Target: a rhodanese domain-containing protein from Thermodesulfobacteriota.

Target sequence: MLRIISSFVGLLISVLPGHAEDDVNIIDIVQTDRLLQDGAVFIDNRLEQKFFLGHIKGAVNLPFFVENDPGNKMTRENLFKAIGDKETVVFYCTGNQRAYHALKQAKQWGVSAEMYWYKNGFEEWKMLKKKIVD

Starting minibinder sequence: QSKMEREFRRLSRKFLRHLKNSEFAQAGEVAREFRAFFASAYSDEELSPEERELLDEMLDLYDEYYDEFLDQLEAQQAEEAEEEQ

Predicted structure:
Amino acid sequence: MLRIISSFVGLLISVLPGHAEDDVNIIDIVQTDRLLQDGAVFIDNRLEQKFFLGHIKGAVNLPFFVENDPGNKMTRENLFKAIGDKETVVFYCTGNQRAYHALKQAKQWGVSAEMYWYKNGFEEWKMLKKKIVD
Amino acid sequence: QSKMEREFRRLSRKFLRHLKNSEFAQAGEVAREFRAFFASAYSDEELSPEERELLDEMLDLYDEYYDEFLDQLEAQQAEEAEEEQ
């Protein structure tokens, strides 16, 4: 039986060190903008405060934390509901690793949609003056 | 230094100490304290533009701290998996 230390360790990400970007479809801003226009689901893994200040139009805010953290909204139920029957999902955060961790968790849950990581994230989107909503 | 700045620094030192010592349960507790701190601070209707800018910078630092926490947890789990081989 796996030793699960109650609320101490709730991280469900099971990836090897040094392969942070392995097995992930990384997209640039041009590809991201095209997927947005094509109706892909966008998941914003940033903190709620940042999302309210501005986000990509139509994005669903699922702040990612370790699984047993009450602030974690990136749950299996919430993600599957956000995706619904859509064929494509894009994960993004500010431009760090938060969305990568979320995407890998989604892979472990068996998401069937095509999953993409907009790696440069909201900082790039904002810097290049793409459309932002609040 | 303001009361807000002192509290953020207190939480930061505590969090980073726990990460340094690989005390991940305790780090998780401090991460929750950070979010309560931000929820309270951002709810202040009398927040000045300068205080708001400072909070935004603190939030960015907290994001970096939390990402480091996630990376260290991932590294620990990978090392444990390797030892079982």
């Amino acid at each position: 039986m796996l030793r699960i230390i109650s609320s101490f360790v709730g991280l469900l990400i099971s990836v090897l060190p040094g392969h942070a970007e392995d097995d992930v479809n990384i997209i640039d801003i041009v590809q991201t903008d095209r997927l947005l226009q094509d109706g892909a689901v966008f998941i914003d893994n940033r903190l709620e405060q940042k999302f309210f200040l501005g986000h990509i139009k139509g994005a669903v805010n699922l702040p990612f934390f370790v699984e047993n953290d009450p602030g974690n909204k990136m749950t299996r139920e919430n993600l599957f509901k956000a995706i619904g029957d859509k064929e494509t999902v894009v994960f993004y955060c500010t431009g760090n690793q938060r969305a990568y961790h979320a995407l890998k968790q989604a892979k472990q849950w068996g998401v069937s949609a095509e999953m993409y990581w907009y790696k440069n994230g909201f900082e790039e989107w904002k810097m290049l003056k793409k459309k932002i909503v609040d | 230094q303001s009361k807000m700045e002192r509290e953020f620094r207190r939480l930061s030192r505590k969090f980073l100490r726990h990460l340094k010592n690989s005390e991940f349960a305790q780090a998780g507790e401090v991460a929750r304290e950070f979010r309560a701190f931000f929820a309270s601070a951002y709810s202040d209707e009398e927040l000045s533009p300068e205080e708001r800018e400072l909070l935004d910078e603190m939030l960015d630092l907290y994001d970096e701290y939390y990402d480091e926490f996630l990376d260290q947890l991932e590294a620990q789990q990978a090392e444990e998996a390797e030892e079982e081989q």

All structures were computed rather than measured, and every verdict on binding came from a prediction about the interface.

## Candidate 1

The edit was asparagine in place of binder Asp71, which had hydrogen-bonded to target His101. According to the prediction, this probably made no difference to binding. Asn71 only grazed target Gln97 and His101, while the binder shifted and brought its Arg35 and Tyr66 into contact with target Glu67. A negative charge at position 71 appeared dispensable. The starting design remained the baseline.

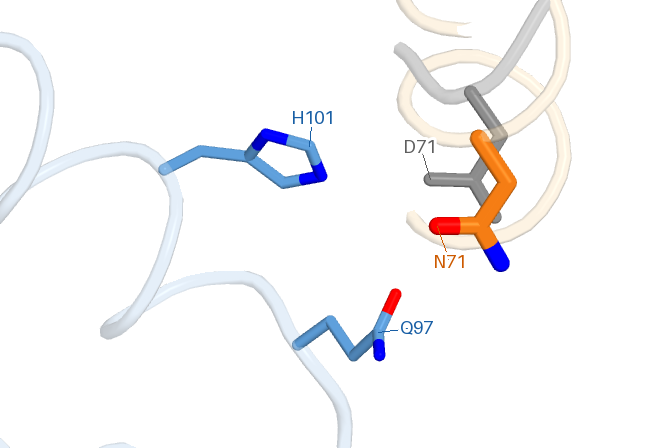
Asparagine in place of binder Asp71 near target Gln97 and His101, with the old side chain gray, the new one orange and target residues blue. Only one of the repeated predictions is pictured each time, with dashes for its possible hydrogen bonds; only those that persist from model to model count as bonds in the text.

## Candidate 2

The binder received leucine in place of Ala25, which had no steady target contact, and glycine in place of Asp71, the partner of target His101. Introducing the pair left predicted affinity about unchanged. Neither new residue held a contact, but in a shifted pose binder Arg35 formed a salt bridge with target Glu67, and binder Asp63 hydrogen-bonded to target Thr94. Either the His101 bond contributed little or these gains offset its loss. The baseline stood.

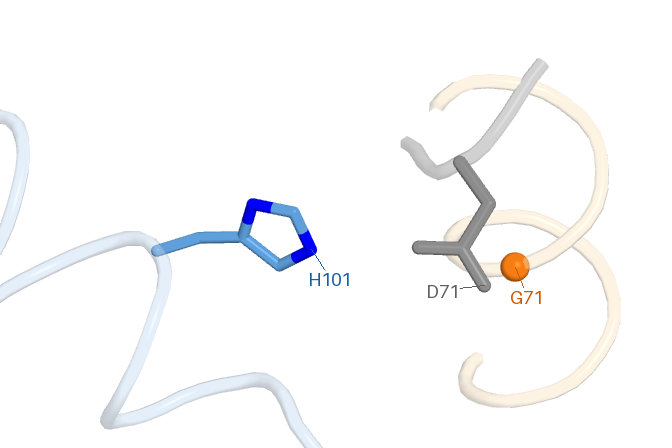
Glycine in place of binder Asp71, with target His101.

## Candidate 3

This candidate had leucine in place of Glu23, a binder loop residue without steady target contact, and arginine in place of Phe69, which had rested against target Val66. In predicted binding, the edits made it far inferior to the baseline.

Leu23 made no lasting contact, and Arg69 formed a salt bridge with target Glu67. The binder moved, losing contacts from its Arg32 to target Asp69, Tyr42 to target Gln49, and Asp63 to target Lys50. Trading a nonpolar contact for an exposed charge pair may have unseated it, though neither edit was tested alone. Both were dropped.

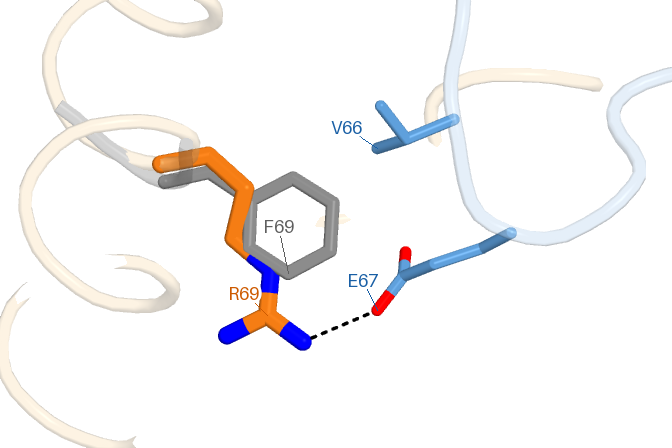
Arginine in place of binder Phe69, with target Val66 and Glu67.

## Candidate 4

The edits were glutamine in place of binder Arg32, which had lain against target Asp69 and Pro70, and asparagine in place of binder Asp71, hydrogen-bonded to target His101. For this variant, computed affinity improved.

The pose shifted, but Gln32 touched the same loop residues and Asn71 kept the His101 bond, so the contacts did not explain the gain. Since Asn71 alone had been neutral, Gln32 seemed to make the difference, at least in its company. Both edits entered the baseline.

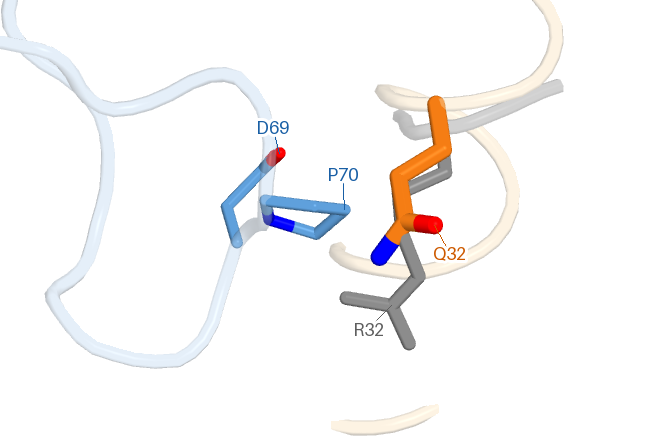
Glutamine in place of binder Arg32, with target Asp69 and Pro70.

## Candidate 5

The binder took leucine in place of Asp63 and threonine in place of Tyr66. Asp63 had formed salt bridges with target Lys50 and Arg98. Tyr66 had packed against target Phe65 and Arg98 and hydrogen-bonded to the backbone of target Val66. Carrying both edits, the binder was predicted to interact far more weakly than the baseline.

No reliable bound arrangement emerged. Leucine cannot pair with positive charges, and threonine is probably too short to cover the ring's surface or reach the same backbone. Either loss could have been responsible, and the baseline was retained.

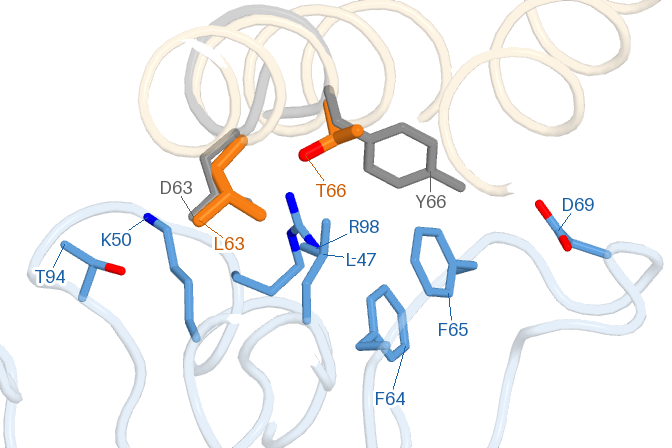
Leucine in place of binder Asp63 and threonine in place of Tyr66, laid onto the earlier pose beside target Leu47, Lys50, Phe64, Phe65, Asp69, Thr94 and Arg98.

## Candidate 6

The edit was phenylalanine in place of Tyr42, in the binder's second helix, where the ring had touched target Gln49. In the model, this probably improved binding.

Phe42 kept Gln49 and also reached target Phe52 and Leu53. Nearby, binder Phe38 met target Gln49, and binder Asp56 gained a salt bridge with target Lys50. A hydroxyl is costly to bury without a partner, so removing it likely let the ring settle onto the nonpolar face of this target helix. Phe42 joined the baseline.

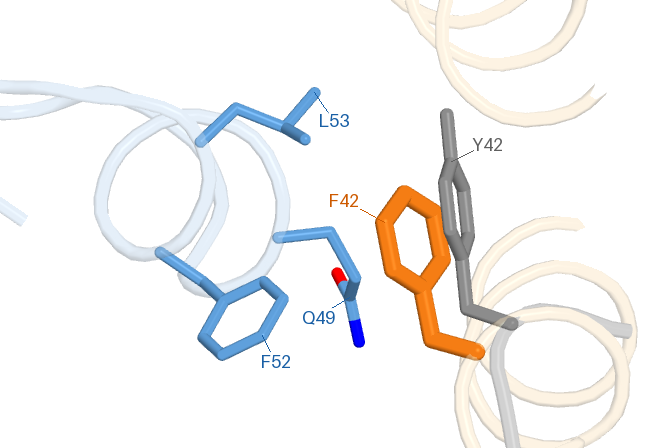
Phenylalanine in place of binder Tyr42, with target Gln49, Phe52 and Leu53.

## Candidate 7

This candidate had aspartate in place of binder Phe42, which had covered target Gln49, Phe52 and Leu53, and tyrosine in place of binder Phe69, which had touched target Val66. Introducing them sharply decreased predicted affinity.

Asp42 held no contact, and Tyr69 only brushed Val66. As the pose changed, binder Gln32 and Arg35 lost target Asp69. A short, charged side chain seemed ill suited to the Phe52 and Leu53 patch, but the hydroxyl added at position 69 could also have hurt. Neither edit was kept.

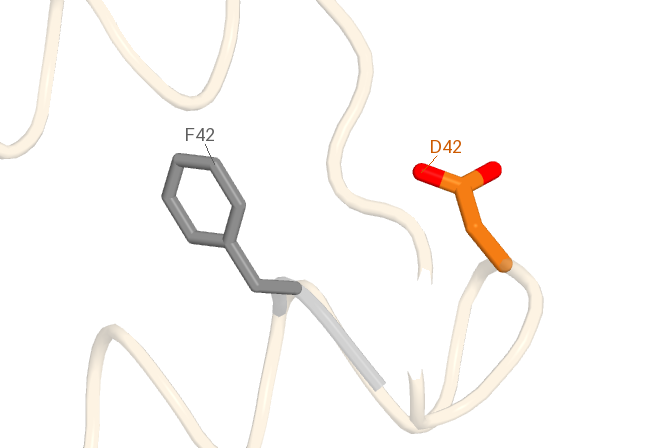
Aspartate in place of binder Phe42, with the old binder laid onto the new pose and no target residue close enough to draw.

## Candidate 8

The edits were isoleucine in place of binder Phe38, which had touched target Gln49, and methionine in place of Leu59, which had met target Gln49 and Lys50 from the binder's third helix. In modelled binding, the pair made the binder superior to the baseline.

Ile38 kept Gln49, while Met59 kept its partners and added target Leu47. Binder Asp63 gained a backbone hydrogen bond to target Arg98, and binder Asp67 packed against that arginine. A smaller residue at 38 and a longer, flexible one at 59 may have let the helices fit more closely, though their contributions were not separated. Both went into the baseline.

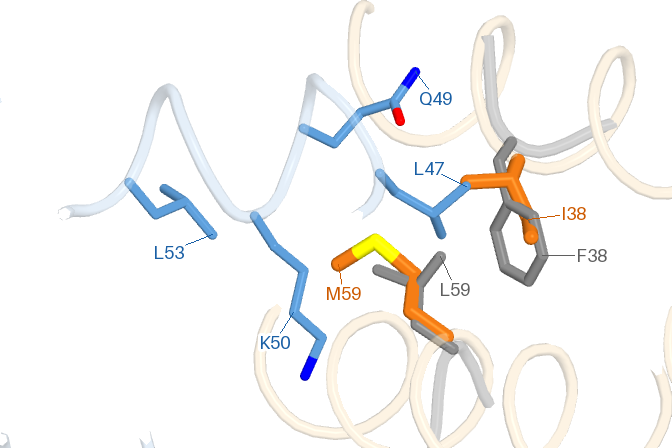
Methionine in place of binder Leu59 and isoleucine in place of Phe38, with the old binder laid onto the new pose beside target Leu47, Gln49, Lys50 and Leu53.

## Candidate 9

The edit was tyrosine in place of binder Phe42, whose ring had lain against target Gln49, Phe52 and Leu53. For this variant, predicted affinity declined. Tyr42 touched only Gln49, as in the starting design. This reversal of candidate 6 supported the inference that the hydroxyl kept the ring off the nonpolar patch. The baseline kept Phe42.

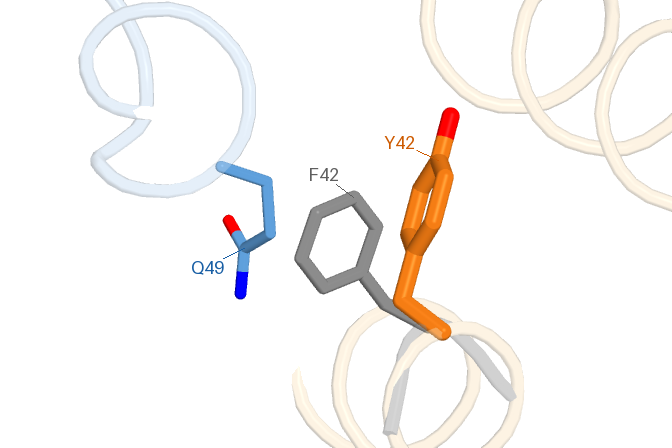
Tyrosine in place of binder Phe42, with the old binder laid onto the new pose beside target Gln49.

## Candidate 10

The binder received alanine in place of both Glu83 and Glu84, near its C-terminus and without steady target contacts. Carrying these edits, it formed a predicted interaction that roughly matched the baseline's. The alanines also stayed clear of the target, suggesting that these charges were too remote to matter. The baseline was unchanged.

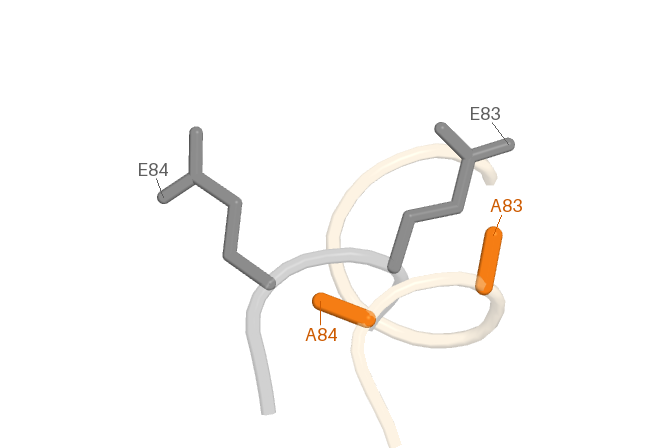
Alanine in place of binder Glu83 and Glu84, with no target residue close enough to draw.

## Candidate 11

The edits were arginine in place of Gln72 and alanine in place of Glu83, both third-helix binder residues without a regular target partner. By the calculation, they probably made no difference to binding. Neither replacement found a partner. Binder Asp67 lost its hydrogen bond to target Asn96, apparently at little cost. The edits were set aside.

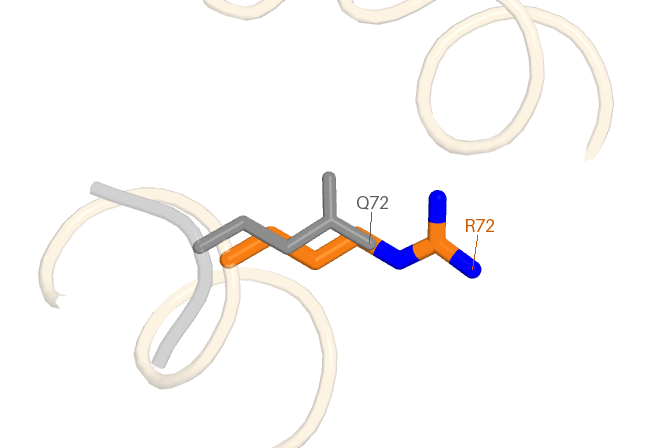
Arginine in place of binder Gln72, with no target residue close enough to draw.

## Candidate 12

This candidate had serine in place of binder Gly28 and alanine in place of binder Glu82, neither of which had consistently touched the target. Introducing them left computed affinity much the same. Ala82 stayed free, and Ser28 skimmed target Val66 and Asn68, likely too lightly to add anything. The baseline stayed.

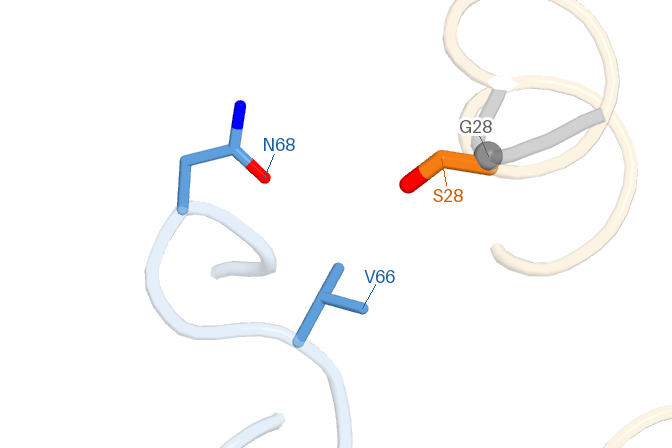
Serine in place of binder Gly28, with target Val66 and Asn68.

## Candidate 13

The edits were histidine in place of Met58 and tyrosine in place of Gln76, both outside the binder's contact surface. In predicted binding, the result was on par with the baseline. Neither ring engaged the target. The salt bridge to target Lys50 passed from binder Asp56 to Asp63, which suggested that either acid could serve. The edits were not adopted.

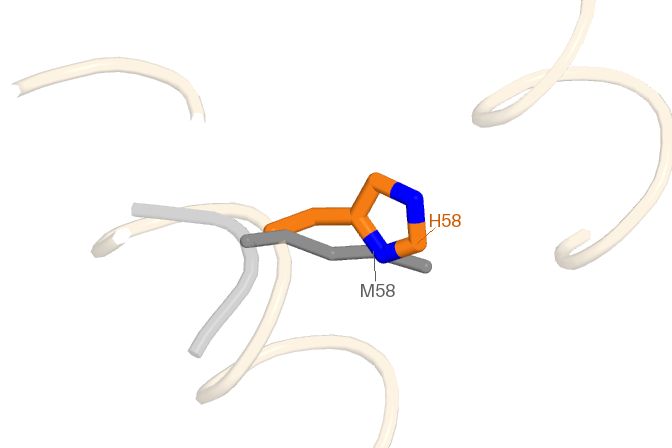
Histidine in place of binder Met58, with no target residue close enough to draw.

## Candidate 14

The edit was tryptophan in place of binder Tyr65, which had no persistent target contact. For this variant, modelled affinity held steady. Trp65 reached target Ile4, in a hydrophobic N-terminal stretch outside the main site, but this peripheral contact seemed to add little. The baseline kept Tyr65.

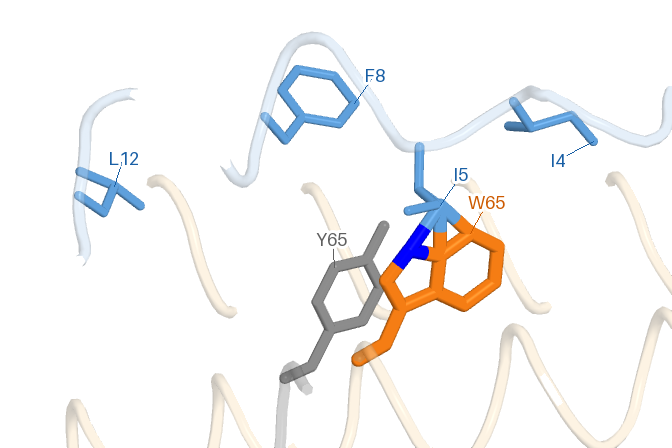
Tryptophan in place of binder Tyr65, with target Ile4, Ile5, Phe8 and Leu12.

## Candidate 15

The edit was valine in place of binder Met58, which had held no target contact. Carrying it, the binder was expected to bind about as strongly as the baseline. Val58 also stayed off the target, which likely explained the tolerance. Target Lys50 again switched from binder Asp56 to Asp63, and binder Asp67 again lost its bond to target Asn96. The baseline stood.

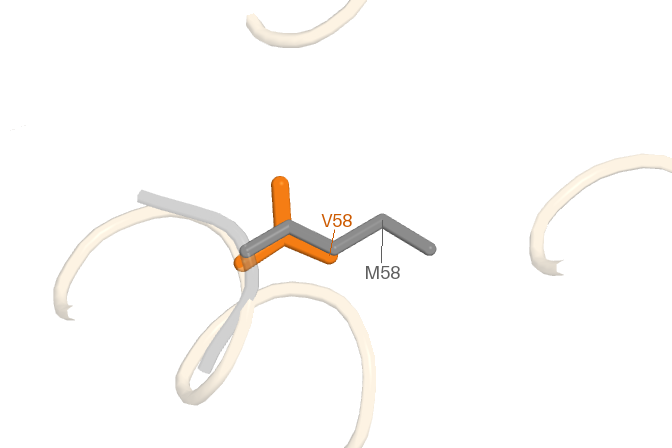
Valine in place of binder Met58, with no target residue close enough to draw.

## Candidate 16

The binder received glutamine in place of both Phe42 and Asp67. Phe42 had packed against target Gln49, Phe52 and Leu53. Asp67 had formed a salt bridge with target Arg98 and hydrogen-bonded to target Asn96 and the backbone of Gln97 and Arg98. In the prediction, the pair probably impaired binding severely.

Gln42 hydrogen-bonded to the Gln49 backbone but left Phe52 and Leu53. Gln67 kept the backbone bonds but lost the salt bridge and the Asn96 bond. That bond had proved expendable before, so the missing ring, the missing charge or both were likelier causes. The edits were discarded.

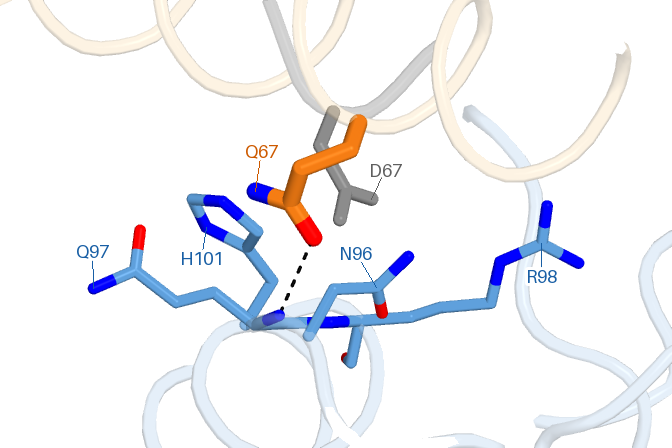
Glutamine in place of binder Asp67, with target Asn96, Gln97, Arg98 and His101.

## The resulting design

Candidate 8 was the best overall, with a confidently modelled interface and far better predicted binding than the start. It carried Gln32, Ile38, Phe42, Met59 and Asn71.

Final sequence: QSKMEREFRRLSRKFLRHLKNSEFAQAGEVAQEFRAFIASAFSDEELSPEERELLDEMMDLYDEYYDEFLNQLEAQQAEEAEEEQ

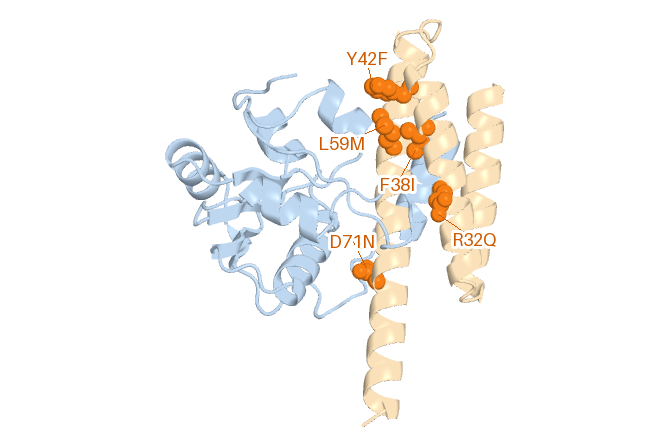
The whole final complex, with the target pale blue, the binder pale orange and side chains that differ from the start as orange spheres.

## What the predictions favored

The clearest preference was for phenylalanine at binder position 42, against target Gln49, Phe52 and Leu53. Tyrosine did worse there, and aspartate and glutamine each appeared in much poorer double variants. Beside it, the predictions favored nonpolar Ile38 and Met59 as a pair around target Leu47, Gln49 and Lys50.

The favored designs met the target's positive charges with acids: binder Asp56 or Asp63, along with Asp60, at target Lys50, and binder Asp63 and Asp67 at target Arg98. They also kept binder Tyr66, Phe69 and Leu70 against the target loop from Phe64 to Val66. Double edits that removed Asp63, Tyr66, Asp67 or Phe69 all fared badly, so these residues looked safest left intact, though none was tested alone.

Near target Asp69, the predictions favored neutral Gln32, tested together with Asn71, while binder Arg35 supplied the salt bridge. Binder position 71 was tolerant, and edits at 58, 65 and the C-terminal end offered no predicted gain. The changes to avoid were those that put polar groups against the nonpolar patches or stripped the acids facing target Arg98.